# Side-chain replacements in a nanobody against a DUF1805 protein

The surface covered by this nanobody combined an exposed strand, helices bearing charged and nonpolar side chains, and a loop containing tyrosine, glycine and proline. It belonged to a DUF1805 domain-containing protein from unclassified Candidatus Omnitrophota.

Target sequence: MFVYRRIKVGEKELDAFRIKLASKSLIVIVGNKGYIMCGYLDMAVADKFKDVAVRVSGVDTISQVLRAKVESCSKNAHRLGIYKGQPITEVIEIIG

Starting nanobody: QVQLVESGGGLVQAGGSLRLSCAASGSISKFDIMGWYRQAPGKQREVVATSLRNGDTFYADSVKGRFTISRDNDKNTVDLQMNNLKPEDTADYYCRAIEFVSDIYLRVYWGQGTQVTVSS

A model of the two together, with the target as the first chain:
């Protein structure tokens, strides 16, 4: 099952995707400057491609990602002021 | 219309303490996320501390261990206790609240700000 949503946080609008896999969902929220992904994100790969990438864990829905905190982030995300423990709503202010 | 009003700012010497309060015109219980931001002259606005409805908190590394965010349901405020203040904490401090109107629509509210100046 595939879900697409256009999400709105204040004046920011982002694309959000959820794909139900075997027991977990693949979830991505894409902004203008980077993206937020569930625990399937390989951060070493994101760094290799110089992505602004943010990982959250323990999520199965788009709404849960929006309520989550940064579990880890790429080097380029860190350079934009994104860091572990930061609420995802703050990340959206940066990448949206 | 929800309004957020900050108070408690002022001038304080380094090493001192201040307590900021953010009062809401409606119940703070409807906000899933409330927090404090600051902006120093010539710099981008940055998050200082965030309080989630479930009691979770987040602090910027620069203030961790010195600042404490709390919700006061009796006063209907979100407070920021700032201890061991440093000159680099000098900024305008803003309250922000986020309401989940739906699972995909989040309404964002900002206060007008309160100035904190820490002299050396």
């Amino acid at each position: 099952m595939f879900v697409y949503r256009r999400i709105k946080v204040g004046e920011k609008e982002l694309d959000a995707f959820r794909i139900k896999l075997a027991s977990k969902s693949l979830i991505v929220i894409v902004g203008n400057k980077g993206y937020i992904m569930c625990g399937y994100l390989d951060m070493a790969v994101a760094d290799k491609f110089k992505d602004v990438a943010v990982r959250v864990s323990g999520v199965d829905t788009i709404s849960q990602v929006l309520r989550a905190k940064v579990e880890s982030c790429s080097k380029n995300a860190h350079r934009l002021g994104i860091y572990k423990g930061q609420p995802i709503t703050e990340v959206i202010e940066i990448i949206g | 219309q929800v309004q957020l009003v900050e108070s408690g700012g002022g001038l304080v010497q380094a090493g001192g303490s201040l307590r900021l309060s953010c009062a809401a015109s409606g119940s703070i219980s409807k906000f899933d996320i409330m927090g404090w931001y600051r902006q120093a002259p010539g710099k981008q606005r940055e998050v200082v501390a965030t309080s989630l409805r479930n009691g979770d908190t987040f602090y910027a590394d620069s203030v961790k261990g010195r600042f404490t965010i709390s919700r006061d349901n009796d006063k209907n405020t979100v407070d920021l206790q700032m201890n061991n203040l440093k000159p680099e904490d000098t900024a305008d401090y803003y309250c922000r609240a986020i309401e989940f109107v739906s699972d995909i629509y989040l309404r964002v509210y900002w206060g007008q700000g309160t100035q904190v100046t820490v002299s050396s």

All structures and outcomes described here were computed from models of the interface rather than measured. Each candidate was compared with the parent sequence, meaning the best design at that point. Numbering is sequential along each chain, with no antibody scheme, and residues belong to the binder unless identified as the target's.

## D32V/T50G

D32V/T50G made predicted binding much weaker. D32 in CDR1 had formed a salt bridge with target R67, and T50 in CDR2 had rested against target P87. The replacements removed a charge and a packing side chain, and the candidate could not be placed reliably on the target. Either change could have been responsible.

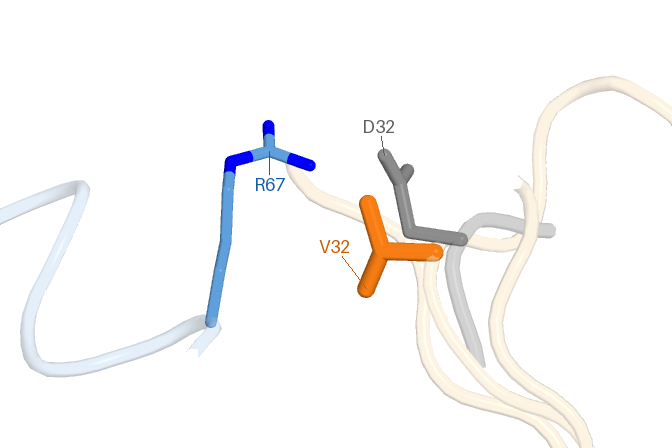
D32V near target R67, overlaid on the parent pose, with the old side chain gray, the new one orange and target residues blue. In every panel, a dashed line is a polar contact in that particular model; a bond that most other predictions lack is treated as absent in the text.

## R96G

R96G greatly weakened predicted binding. This CDR3 arginine had formed salt bridges with target E90 and E93. No dependable pose emerged with glycine, which presumably left that acidic patch without its positive partner and may also have loosened the loop.

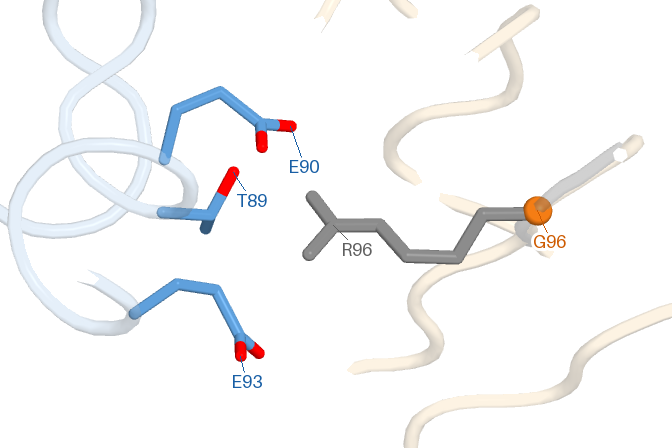
R96G overlaid on the parent pose, with target T89, E90 and E93.

## T50A

T50A, placed in the parent sequence, seemed inconsequential for predicted binding. Threonine had packed against target P87, whereas alanine only grazed it, suggesting that this contact contributed little. T50 was retained.

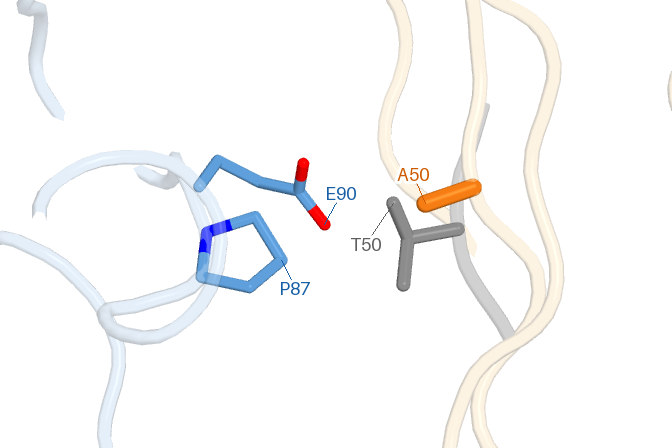
T50A with target P87 and E90.

## D32I

With D32I, the candidate was predicted to rank far below the parent sequence. Isoleucine could not reproduce aspartate's salt bridge to target R67, and the binding arrangement became uncertain. A nonpolar replacement here was therefore costly even with T50 intact.

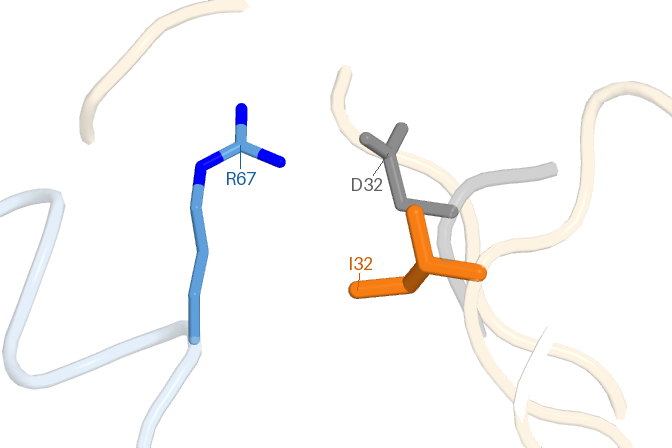
D32I with target R67.

## F100M

F100M made modelled binding much weaker. The CDR3 phenylalanine had lain against target L66 and R67. Flexible methionine probably could not supply the ring's broad, rigid surface, although its own contacts could not be established.

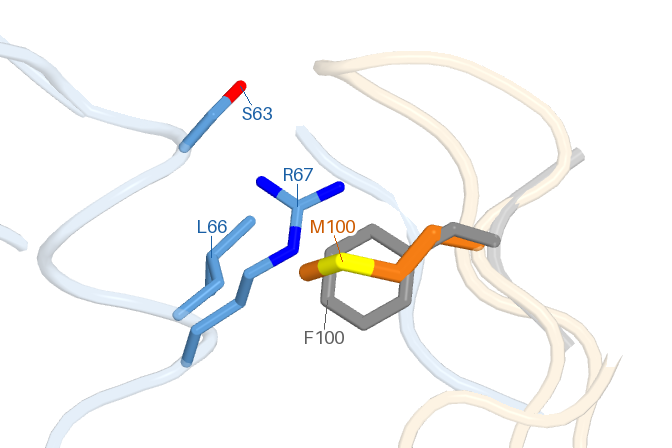
F100M with target S63, L66 and R67.

## D32L

D32L sharply weakened predicted binding. The charge that had paired with target R67 was again removed, and no trustworthy pose resulted. Taken with the valine and isoleucine candidates, this suggested that position 32 suited a small, acidic side chain better than a hydrophobic one.

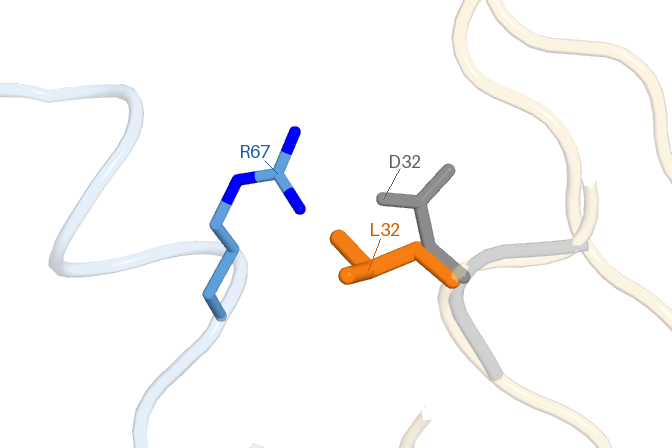
D32L overlaid on the parent pose, with target R67.

## L106A

L106A appeared favorable to predicted binding when placed in the parent sequence. Like leucine, alanine at this CDR3 position touched target V9 and made backbone-to-backbone hydrogen bonds with target K8 and G10.

Elsewhere, F100 reached target T89, while S102 and D103 gained backbone hydrogen bonds to target R67. The smaller side chain may have let the loop settle differently. Contacts from I33 to target T89 and from F58 to target P87 were lost, as was the D32 salt bridge, so that bridge alone may not explain the earlier results at position 32. L106A was carried forward.

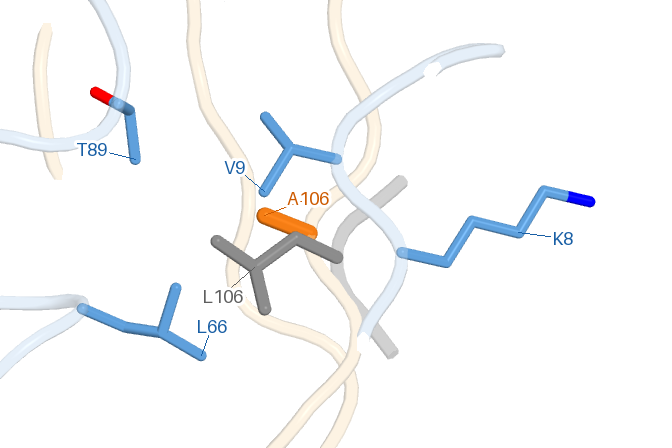
L106A with target K8, V9, L66 and T89.

## A106H

With A106H, the binder was expected to rank far below the parent sequence. Histidine kept alanine's contacts and also reached target L66 and T89, but F100 lost its hold on those same residues, and framework Y37 lost a hydrogen bond to target E90. The bulky, polar ring probably competed for space better filled by phenylalanine.

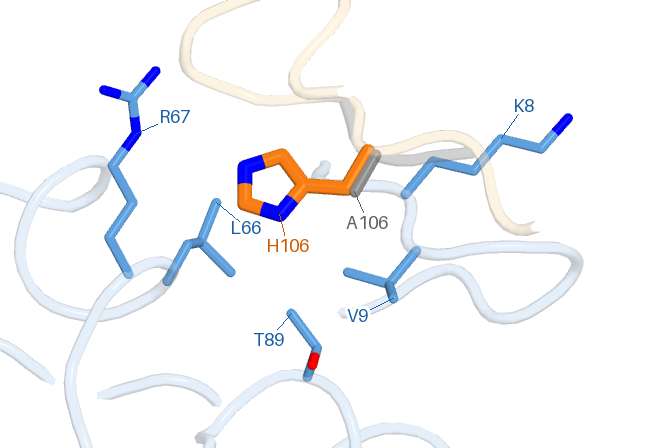
A106H with target K8, V9, L66, R67 and T89.

## D103G/Y105V

D103G/Y105V made computed binding far weaker. In CDR3, D103 had made a backbone hydrogen bond to target R67, and Y105 had leaned on target K8. Glycine may have made the loop too flexible, and valine offered less packing surface, but the pose was unreliable and the two effects could not be separated.

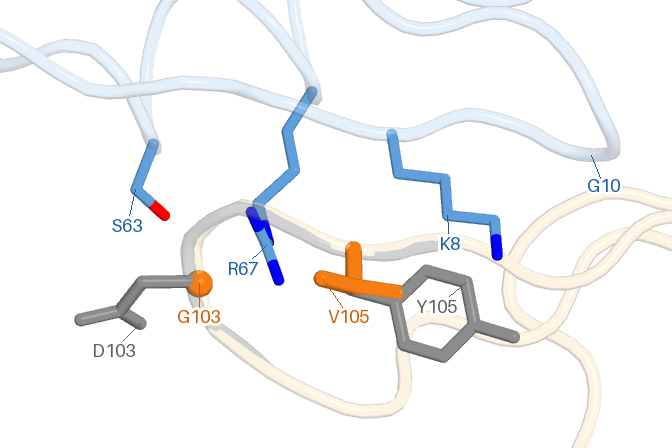
D103G/Y105V with target K8, G10, S63 and R67.

## I33E/R53K

I33E/R53K improved predicted binding. In CDR1, glutamate preserved isoleucine's contact with target P87 and added packing and a hydrogen bond to target T89. These gains may have outweighed its closeness to the similarly charged target E90, with which Y37 lost contact. Neither arginine nor lysine at position 53 in CDR2 touched the target consistently. Both replacements were carried forward.

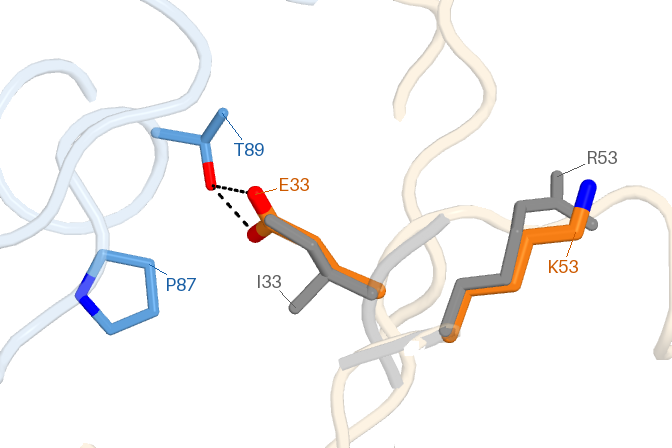
I33E/R53K with target P87 and T89.

## F58Y/Y105D

In the parent sequence, F58Y/Y105D seemed unfavorable to modelled binding. F58 in CDR2 had covered target Y83, G85, Q86 and P87, of which tyrosine retained only G85. D105 exchanged packing against target K8 for a hydrogen bond to its backbone, and D56 lost a salt bridge with target K69. Reduced aromatic packing at either replaced position could have explained the decline.

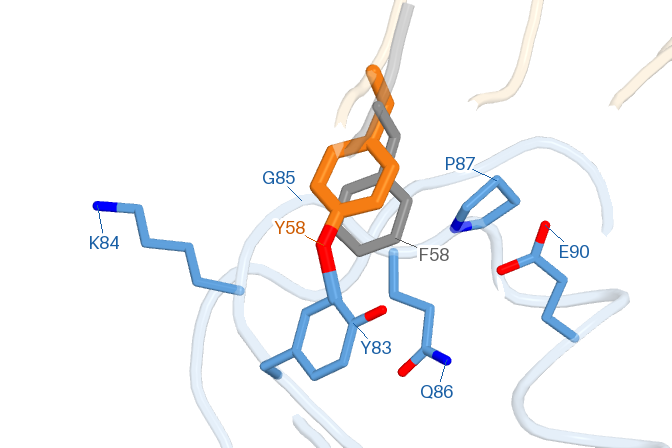
F58Y with target Y83 through P87 and E90.

## I98V

With I98V, the candidate was predicted to rank above the parent sequence. Shortening this CDR3 side chain reduced its packing against target T89 to a glancing touch, while R96 gained packing against target E93. The trim may have given its neighbors room, though the contacts did not clearly explain the gain. I98V was carried forward.

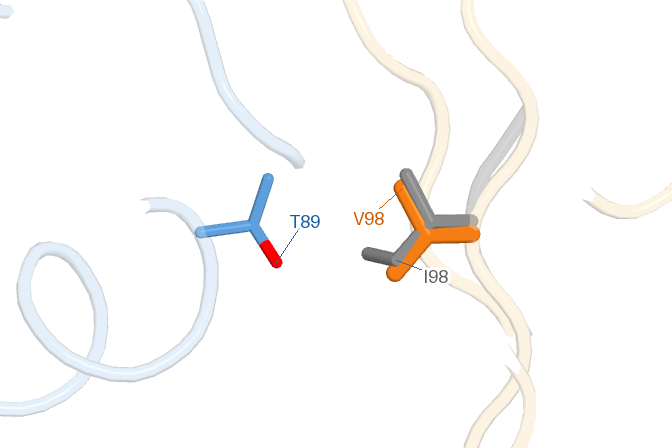
I98V with target T89.

## F58Y

F58Y alone made predicted binding much weaker. The ring again left target Y83, Q86 and P87, touching target K69 and G85, while T50, L52 and D61 also lost contacts. Tyrosine's extra hydroxyl, which needs space and a polar partner, probably fitted poorly against the target loop. The drop exceeded that of F58Y/Y105D, but the parent sequences differed, so this did not establish a benefit from Y105D.

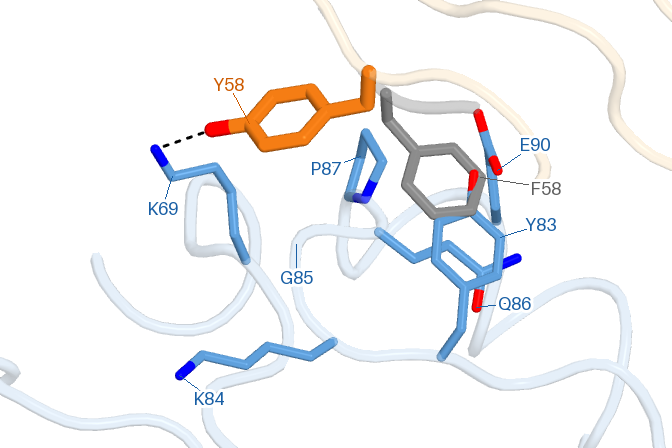
F58Y with target K69, Y83 through P87, and E90.

## L52I/F58L

L52I/F58L severely weakened computed binding. L52 in CDR2 had packed against target K69 and P87, whereas isoleucine merely brushed K69. Leucine at position 58, like tyrosine, touched target K69 and G85 but missed the rest of the loop. This fitted a preference for phenylalanine's flat, nonpolar ring, although L52I may have shared the cost.

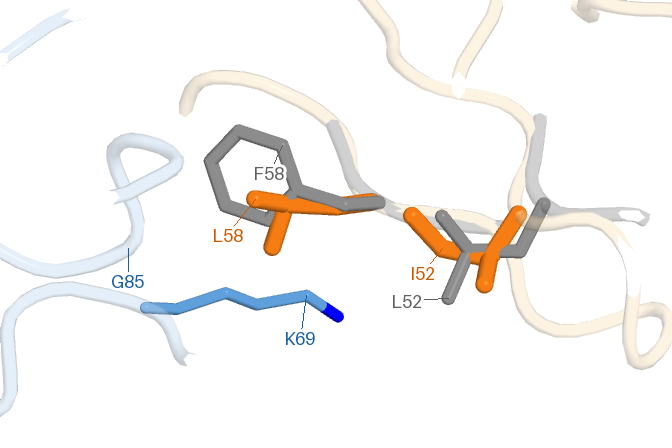
L52I/F58L with target K69 and G85, the old binder overlaid on the new pose.

## E33I

E33I, introduced into the parent sequence, appeared unfavorable to predicted binding. Isoleucine kept the contact with target P87 but gave up the packing and hydrogen bond to target T89. Because K53 remained, this reversal showed that glutamate contributed in its own right, plausibly through that bond.

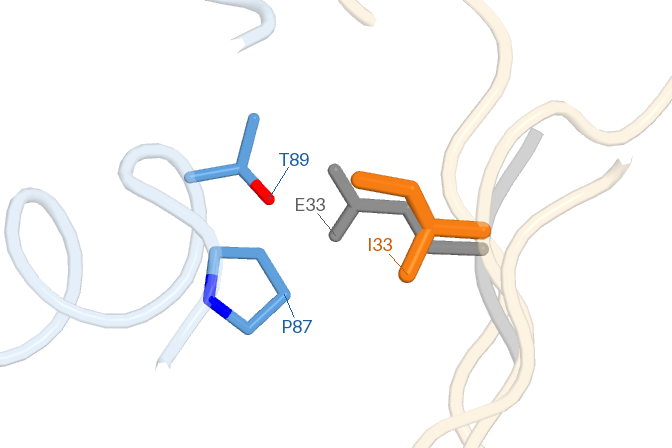
E33I with target P87 and T89.

## S102T/A106G

With S102T/A106G, the binder was expected to rank below the parent sequence. Both CDR3 positions kept their backbone hydrogen bonds, but glycine lost alanine's contact with target V9. The missing methyl group or added flexibility may have been responsible, though an effect of threonine could not be excluded.

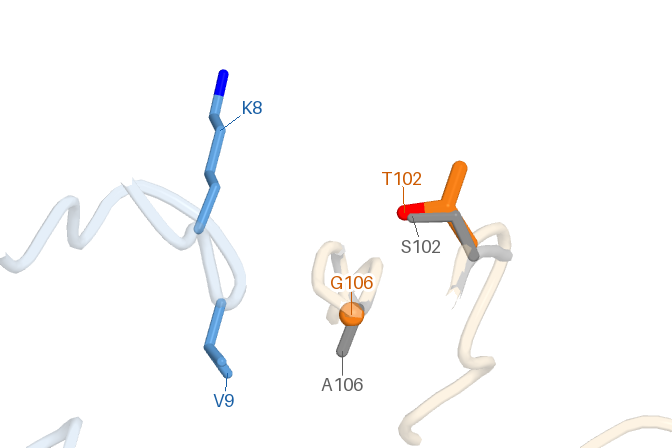
S102T/A106G with target K8 and V9.

## The design with I33E/R53K/I98V/L106A

The best design overall carried I33E/R53K/I98V/L106A. It ranked far above the starting nanobody in predicted binding, and its interface was modelled with confidence.

Final sequence: QVQLVESGGGLVQAGGSLRLSCAASGSISKFDEMGWYRQAPGKQREVVATSLKNGDTFYADSVKGRFTISRDNDKNTVDLQMNNLKPEDTADYYCRAVEFVSDIYARVYWGQGTQVTVSS

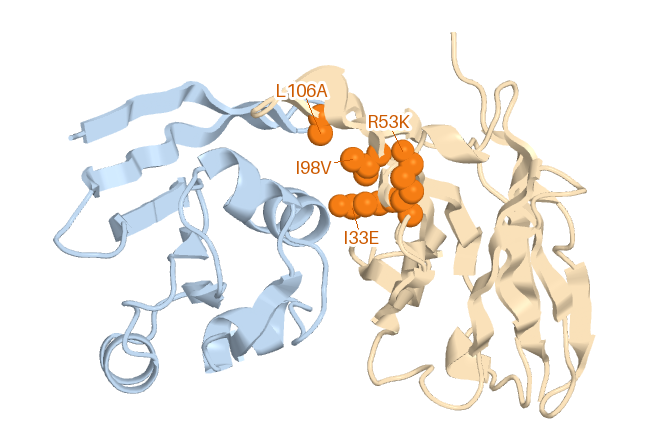
The whole final complex, with the target pale blue, the binder pale orange and side chains differing from the start as orange spheres.

## What this target wants from a binder

The predictions favored a CDR3 whose backbone, at positions 104 and 106, hydrogen-bonded to target K8 and G10. Small nonpolar side chains did best at 106 and 98: alanine against target V9 and valine near target T89. Phenylalanine was preferred at 100, against target L66, R67 and T89, and at 58, across the target loop from Y83 to P87.

Among charged residues, the predictions favored R96 facing target E93, E33 hydrogen-bonding to target T89, and keeping D32, even though its salt bridge was absent from the final model.

They disfavored hydrophobic replacements at 32, isoleucine at 33, tyrosine at 58, glycine at 96, methionine at 100 and bulk at 106. Leucine at 58 and glycine at 103 or 106 also warranted caution, although each was tested only alongside another replacement.